Mutating a nanobody against a Flavobacteriales FMN-binding protein

The target is an FMN-binding protein from Flavobacteriales: MKKATFLILVYLLINSSFAFTQINKKADKEIKKVFSIDNYQLERAINQNFEDFLSKRLLSIISNNQKIGYAYLGTAPSQTKYFDYIVIFDDNLTIQSIKILVYREDYGGEIGSKRWLSQFIGKGLIERFKYRKNIAAISGATISVNSITDAVNDILSYLTSLKTQGVI

The starting binder is a nanobody, numbered sequentially rather than by an antibody scheme: EVQLVESGGGLVQPGRSLTLSCAASGFTVSTYITGWYRQAPGKQRELVAAIFGSVINYADSVKGRFTISRDNAKNSIYLQMNSLRPEDTALYYCAAKAVGLSLLYWGQGTQVTVSS

The two are predicted to dock like this:
Amino acid sequence: MKKATFLILVYLLINSSFAFTQINKKADKEIKKVFSIDNYQLERAINQNFEDFLSKRLLSIISNNQKIGYAYLGTAPSQTKYFDYIVIFDDNLTIQSIKILVYREDYGGEIGSKRWLSQFIGKGLIERFKYRKNIAAISGATISVNSITDAVNDILSYLTSLKTQGVI
Amino acid sequence: EVQLVESGGGLVQPGRSLTLSCAASGFTVSTYITGWYRQAPGKQRELVAAIFGSVINYADSVKGRFTISRDNAKNSIYLQMNSLRPEDTALYYCAAKAVGLSLLYWGQGTQVTVSS
């Protein structure tokens, strides 16, 4: 009993440290805004060793002991650097918001505009996006626009596979 | 029925390059997490690189020298190994698992030997 109780406490503390991981202030504000909440917890949606480089990015959003959605925290290449972003899903895996958290280039920051990013909102797992087809161009930001468009498609494929496997 | 068949190993001099290939069957590589492991004699098998979509992970020992890639049309994954060192000598395995599940599938391995 003492060893089992200790292992459970250590496991809960490890999961609690994920919930206490400081996220970008923009990400925090956006989660609260999307769900109209004051408080929430983040938990890893999946814990797998080989998959950790990917699964660590996918977090369940918990409010009042209920999963209300998911956050995906990612990075994508820009012209010479990388940028950080969040995609927020509701519990039905519909995109509720996308936000650029950190952009490190001198030019092309227009991909962070709410108007441009709204093209992804309201789309579910079956949608796929293609630059200059169903995703509008931004002058001077072609690499970053393609990067975030491809990243969103990859996330939708990842979530589709998880759902098909019954993991989420 | 999942099969992974590696190729492209061989004997090379330090500083040279090799490309490893892994042909997959029984699953679609775009729906699996795929990657490469290696095992040197007397050592544990270690992760070299893993990929899903554009998300990639490298072991610290190979960052900047090795590049993993995927060709969905050929249902294959690749490992480009540049600036090879004697410590890269190992049996290299292609590995795959379904997203969210724990079972890894393995190939038979292809030998890479880096020697003067």

None of these binders has been made or tested, and all structures and binding effects are computed predictions.

Q: Binder Gly53 in CDR2 grazes target Asp154, and Ala98 in CDR3 grazes target Glu51 and Gln165. What do p.Gly53Asn and p.Ala98Thr do?

A: The variant ranks far lower than the starting design, which remains the incumbent, the best design so far. No reliable pose emerges, so contacts cannot explain the loss.

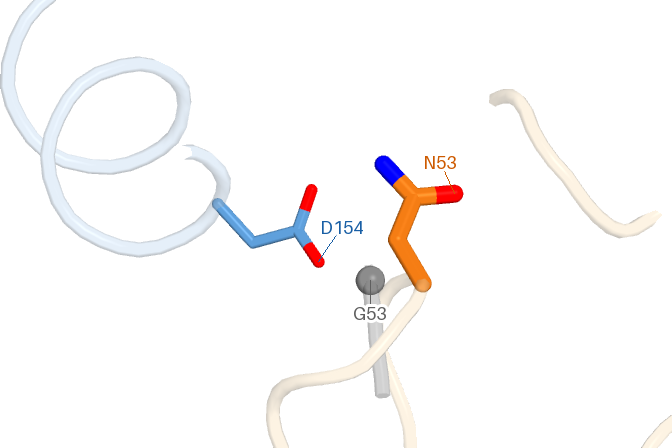
Mutation p.Gly53Asn beside target Asp154, with the old side chain gray, the new one orange and the target blue. Here and below, any dashes link polar atoms that lie close in one sampled model; the description keeps to bonds found in a majority of the models.

Q: Binder Ile33 in CDR1 lies against target Phe50, Glu51, Phe53 and Leu54, while Lys97 in CDR3 touches target Phe50 and forms a salt bridge with Glu51. How do p.Ile33Glu and p.Lys97Thr fare?

A: They come out far behind in the prediction, without a dependable pose. Adding negative charge near target Glu51 while removing its positive partner is plausibly unfavorable.

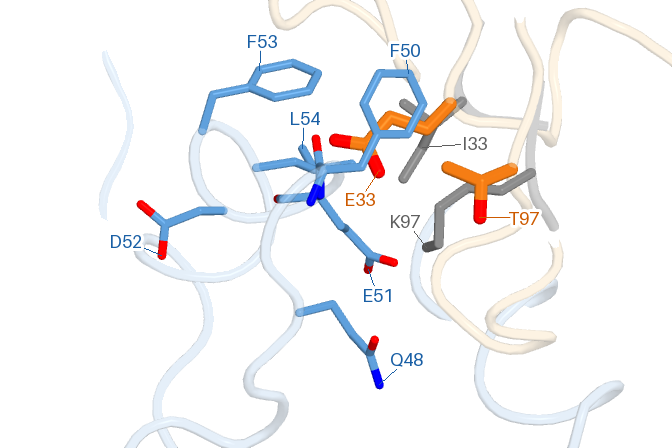
Mutations p.Ile33Glu and p.Lys97Thr, overlaid on the earlier pose, with target Phe50, Glu51, Phe53 and Leu54.

Q: Binder Val55 in CDR2 meets target Phe53 and Leu54, and Val99 in CDR3 meets the target's helical Tyr158, Ser161 and Leu162. What about p.Val55Gln with p.Val99Tyr?

A: Binding is predicted to be much weaker, and the pose is uncertain. Glutamine may be too polar for its hydrophobic neighbors, or tyrosine may fit poorly in valine's place.

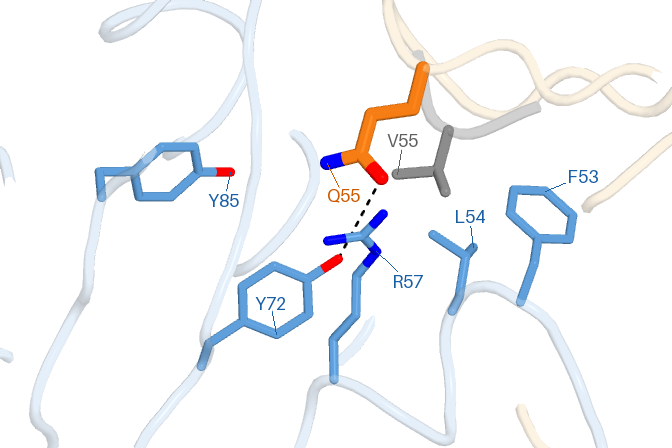
Mutation p.Val55Gln with target Phe53, Leu54, Arg57 and Tyr72.

Q: Binder Ile56 in CDR2 only brushes target Phe53, as Ser102 in CDR3 does target Gln48. What follows from p.Ile56Met and p.Ser102Glu?

A: This variant outperforms the incumbent in silico, and both mutations carry forward. The new residues make the same glancing contacts, which leaves the gain unexplained and neither mutation individually credited.

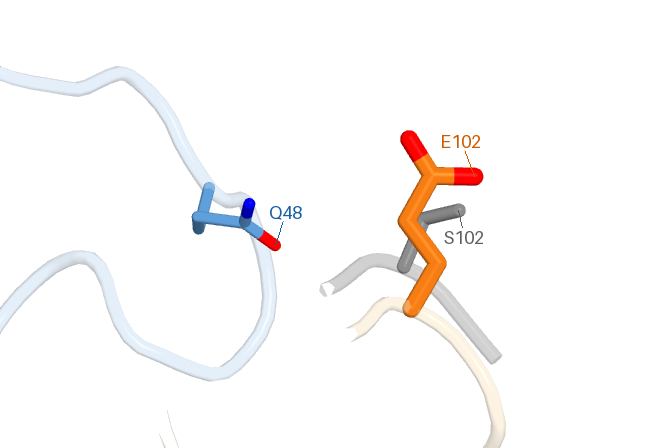
Mutation p.Ser102Glu beside target Gln48.

Q: Binder Gly35 in CDR1 lightly touches target Phe50, and Val99 rests on target Tyr158, Ser161 and Leu162. How does p.Gly35Met with p.Val99Leu compare?

A: It ranks far lower. Leu99 keeps target Tyr158 and Ser161 and adds a backbone hydrogen bond to Gln165, but Met35 finds no steady partner. The pose shifts, and binder Ile33 and framework residues Tyr37 and Leu47 all lose target Phe50, perhaps because methionine crowds the space that ring occupied.

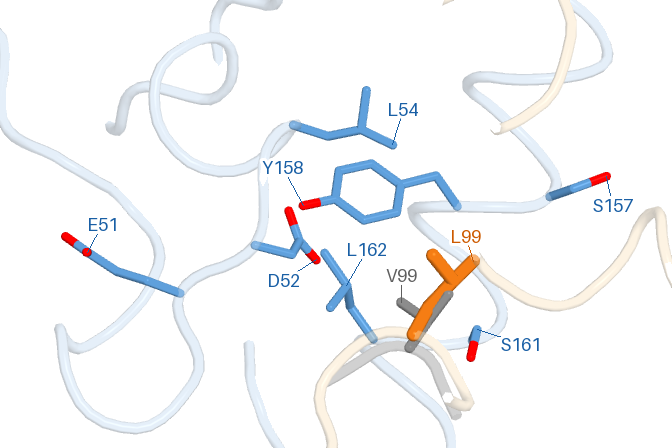
Mutation p.Val99Leu with target Tyr158, Ser161 and Leu162.

Q: Next to binder Val99, with its helix contacts, the Gly100 backbone hydrogen-bonds to target Gln48 and Glu51. What happens with p.Val99Thr and p.Gly100Leu?

A: The prediction puts the variant far behind, with no trustworthy pose. Threonine keeps valine's shape but adds polarity, and leucine may restrict a backbone conformation that glycine allows.

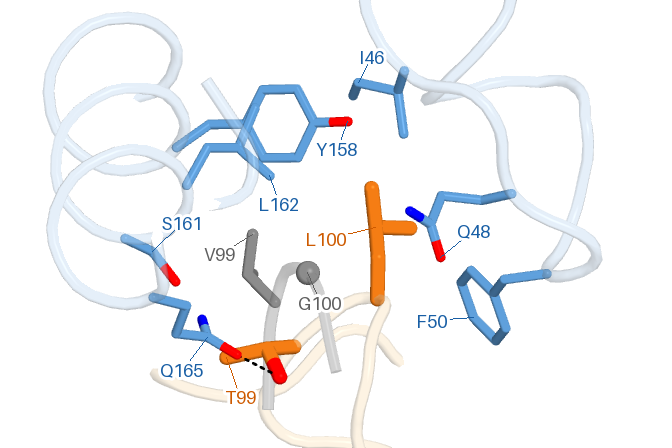
Mutations p.Val99Thr and p.Gly100Leu with target Gln48, Phe50, Tyr158 and Leu162.

Q: In CDR3, binder Val99 contacts the target helix around Tyr158, and Leu104 contacts target Phe50. Where do p.Val99Lys and p.Leu104Tyr lead?

A: They underperform heavily in silico, and the binder's placement is unresolved. Swapping aliphatic side chains for a charged chain and a bulky ring may spoil either hydrophobic contact.

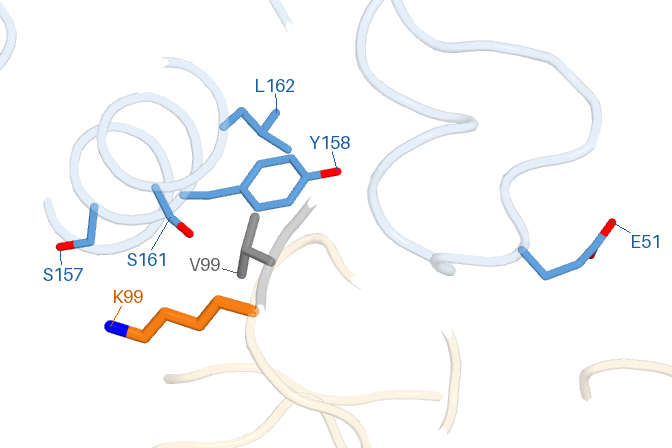
Mutation p.Val99Lys with target Glu51, Tyr158, Ser161 and Leu162.

Q: Binder Ile33 touches target Phe50, Glu51, Phe53 and Leu54, whereas its CDR1 neighbor Thr34 hardly reaches Phe50. What do p.Ile33Met and p.Thr34Met bring?

A: Predicted binding is far weaker. In a shifted pose, Met33 touches target Asp52 and Leu54, and Met34 has no consistent contact. Binder Tyr37 loses target Phe50, and Gly100 loses its bond to target Gln48. Flexible methionine may be a poor substitute for branched isoleucine here.

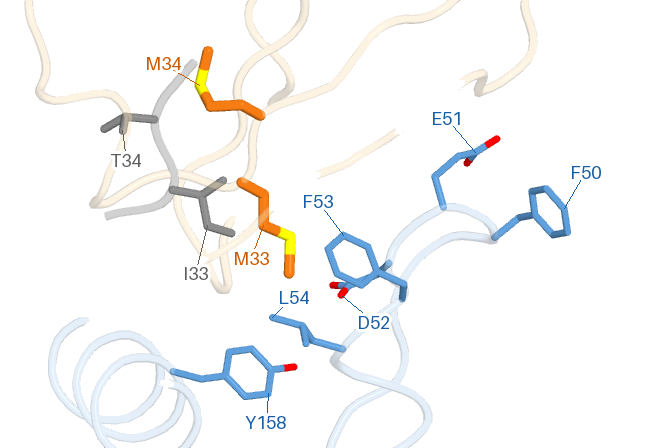
Mutations p.Ile33Met and p.Thr34Met with target Phe50 through Leu54.

Q: In CDR2, binder Phe52 lies against target Leu54, Ser157 and Tyr158, and Val55 against target Phe53 and Leu54. How do p.Phe52Trp and p.Val55Tyr perform?

A: They rank far below the incumbent. Both residues keep those partners, and Tyr55 adds target Asp154, so the contacts do not explain the drop. The larger rings may simply fit less comfortably.

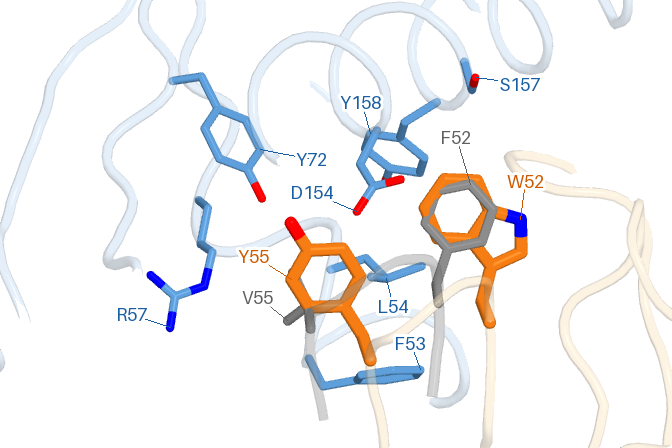
Mutations p.Phe52Trp and p.Val55Tyr with target Phe53, Leu54, Asp154 and Tyr158.

Q: Binder Gly53 skims target Asp154, while Val99 sits on target Tyr158, Ser161 and Leu162. What is the effect of p.Gly53Asn with p.Val99Asn?

A: The pair falls far behind in the prediction and yields no convincing pose. An amide may suit valine's largely hydrophobic site poorly, though Asn53 also appeared in an earlier losing variant.

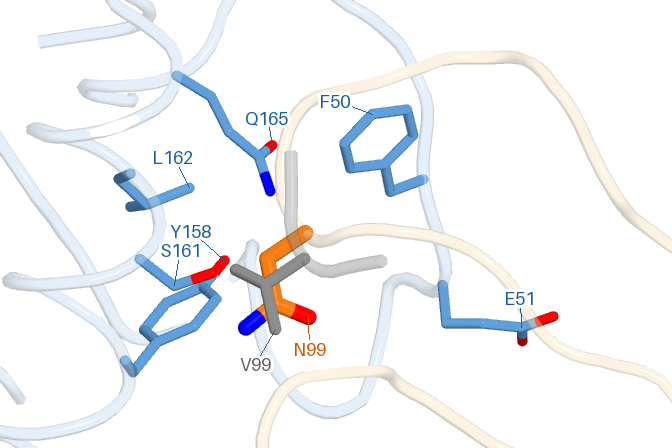
Mutation p.Val99Asn with target Tyr158, Ser161, Leu162 and Gln165.

Q: Binder Gly100 bonds through its backbone to target Gln48 and Glu51, and Leu101 leans on target Gln165. What if CDR3 takes p.Gly100His and p.Leu101Asn?

A: The variant greatly underperforms in silico, with no clear binding geometry. Losing glycine's flexibility or leucine's nonpolar surface could be responsible.

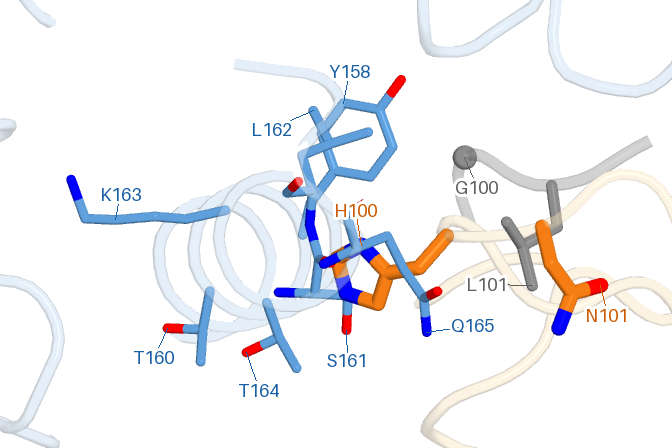
Mutations p.Gly100His and p.Leu101Asn, overlaid on the earlier pose, with target Ser161, Leu162 and Gln165.

Q: Binder Ala50 in CDR2 nestles against target Phe50 and Phe53, and binder Leu104 also touches Phe50. How does p.Ala50Glu with p.Leu104Ile rank?

A: It ranks far lower, and its pose is unreliable. Burying a carboxylate against aromatic rings is probably costly, although the altered branching at binder position 104 may contribute.

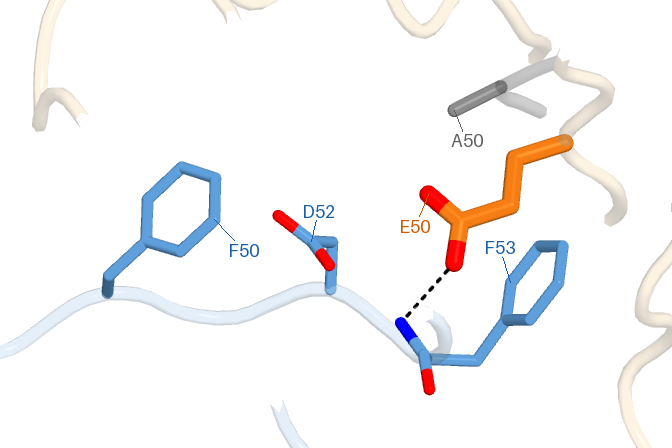
Mutation p.Ala50Glu with target Phe50, Asp52 and Phe53.

Q: Binder Lys97 touches target Phe50 and pairs with Glu51, while the Gly100 backbone bonds to target Gln48 and Glu51. What comes of p.Lys97Arg and p.Gly100Asn?

A: The variant is predicted to bind much more weakly and cannot be placed confidently. Arginine preserves the charge, so its different shape or the loss of glycine seems the likelier cause.

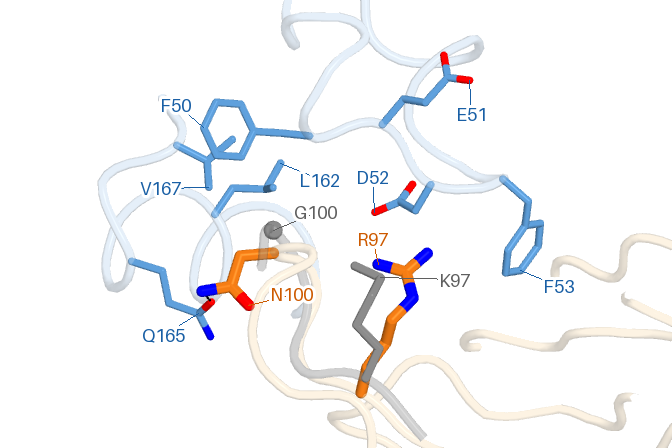
Mutations p.Lys97Arg and p.Gly100Asn with target Phe50, Glu51 and Gln165.

Q: Consider p.Gly100Phe, at that same hydrogen-bonding glycine, with p.Leu104Asp, at the binder leucine touching target Phe50. How do they fare?

A: They come out far behind in the prediction, lacking a credible pose. Phenylalanine may crowd the CDR3 loop, and aspartate offers little nonpolar surface to an aromatic ring.

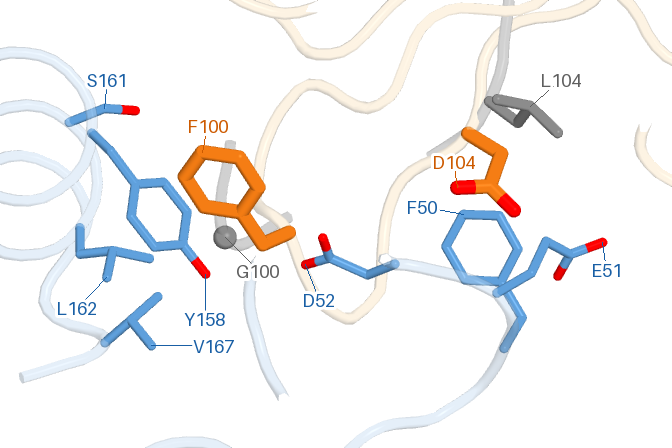
Mutations p.Gly100Phe and p.Leu104Asp with target Phe50, Glu51, Tyr158 and Leu162.

Q: Binder Phe52 contacts target Leu54, Ser157 and Tyr158, and Ser54 in CDR2 hydrogen-bonds to target Asp154 through both backbone and side chain. What do p.Phe52Leu and p.Ser54Asp change?

A: The variant ranks lower. Leu52 touches target Phe53, Leu54 and Tyr158, while binder Asp54 leaves target Asp154 for Pro77, plausibly through charge repulsion. As the pose shifts, binder Ser30 bonds to target Asp154, Thr31 meets target Ser157 and Val55 meets target Arg57, but Ile33 loses target Phe50, Glu51 and Leu54.

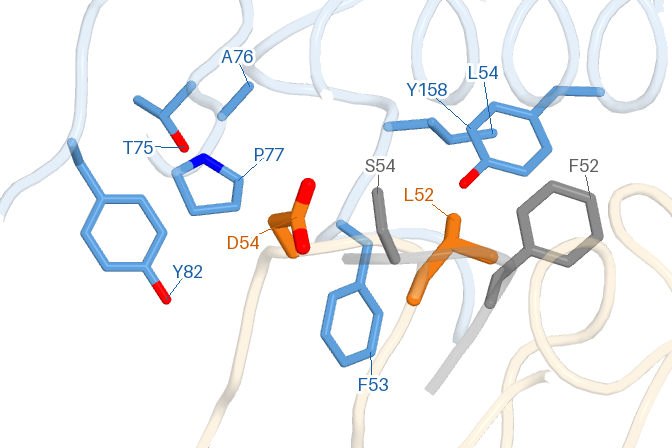
Mutations p.Phe52Leu and p.Ser54Asp with target Phe53, Leu54, Pro77 and Tyr158.

Q: Binder Phe52 spans target Leu54, Ser157 and Tyr158, and Leu101 touches target Gln165. What happens when p.Phe52Leu accompanies p.Leu101Glu?

A: Much weaker binding is predicted, with no settled pose. Both mutations reduce nonpolar surface, which may loosen the contact with the target's helices.

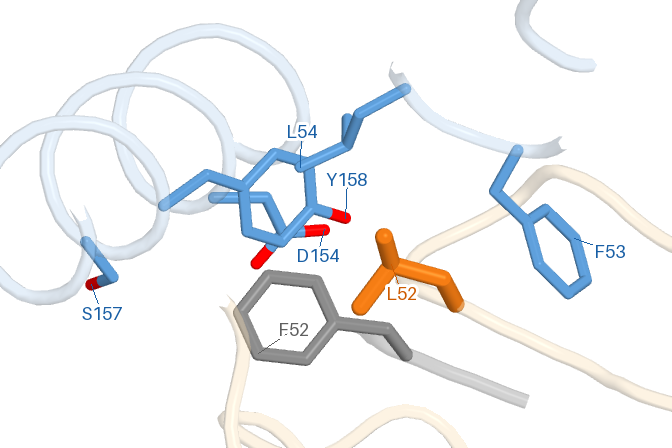
Mutation p.Phe52Leu with target Leu54, Ser157 and Tyr158.

Q: In CDR2, binder Val55 rests on target Phe53 and Leu54, and Asn57 on target Phe53. How do p.Val55Ile and p.Asn57His compare with the incumbent?

A: They come out far ahead in the prediction, and both carry forward. Ile55 keeps valine's partners and adds target Asp154, while His57 stays on target Phe53. The pose shifts: binder Phe52 gains target Phe53, the Met56 backbone bonds to target Arg57, and Ile33 trades target Phe50, Glu51 and Leu54 for Asp52. A slightly larger aliphatic group and an imidazole ring may enclose target Phe53 better, though their contributions cannot be separated.

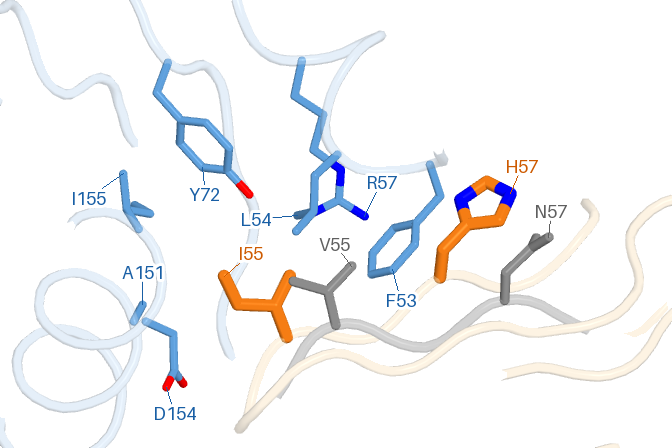
Mutations p.Val55Ile and p.Asn57His with target Phe53, Leu54, Arg57 and Asp154.

Q: Binder Ala50 now touches target Phe53, and Gly53 still grazes target Asp154. What results from p.Ala50Ser and p.Gly53Ile?

A: The variant underperforms the new incumbent by a wide margin in silico. Both positions keep their contacts, but the pose moves. Binder Lys97 and Gly100 regain their bonds to target Glu51, while Ile33 loses target Asp52, and target Asp154 loses both its backbone bond from binder Ser54 and its contact with Ile55. This suggests that the seating of CDR2 matters more than the bonds to Glu51.

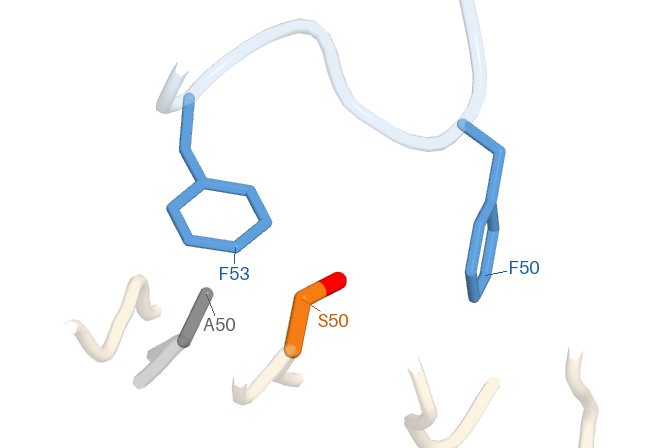
Mutation p.Ala50Ser with target Phe50 and Phe53.

The best design overall carries p.Val55Ile, p.Ile56Met, p.Asn57His and p.Ser102Glu. It has a confidently modelled interface and is predicted to bind far more tightly than the start.

Its sequence is: EVQLVESGGGLVQPGRSLTLSCAASGFTVSTYITGWYRQAPGKQRELVAAIFGSIMHYADSVKGRFTISRDNAKNSIYLQMNSLRPEDTALYYCAAKAVGLELLYWGQGTQVTVSS

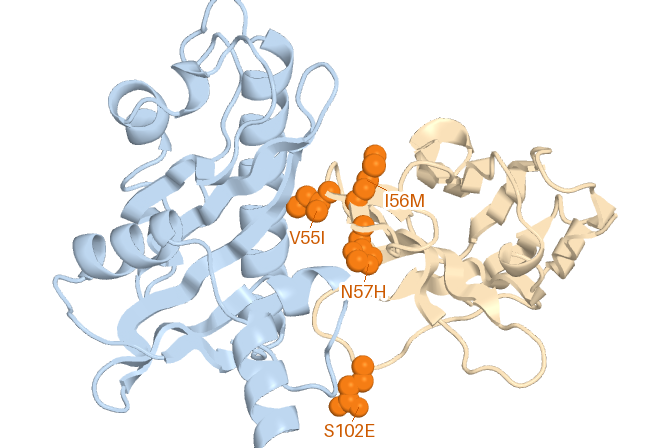
The whole final complex, with the target pale blue, the binder pale orange and side chains that differ from the start as orange spheres.

The predictions favor a binder that covers target Phe53 and Leu54 with closely fitted, mostly nonpolar side chains. Binder Ile33, small Ala50, aromatic Phe52, branched Ile55 and His57 surround Phe53, with Phe52 and Ile55 also reaching target Leu54. Hydrogen bonds border this patch, from the small, neutral binder Ser54 to target Asp154 and from the Met56 backbone to target Arg57.

In CDR3, they favor compact Val99 against target Tyr158, Ser161 and Leu162, and nonpolar Leu101 against target Gln165. Binder Lys97 bonds to the backbone of target Phe50, and Glu102 lies against target Asn49 and Phe50. The original salt bridge appears dispensable.

The predictions disfavor acidic residues at binder positions 33, 50, 54, 101 and 104, larger rings at 52 and 55, and every replacement tried for Gly35, Gly53, Val99 and Gly100. Because all mutations come in pairs, these cautions apply most firmly to the combinations tried and only by inference to single positions.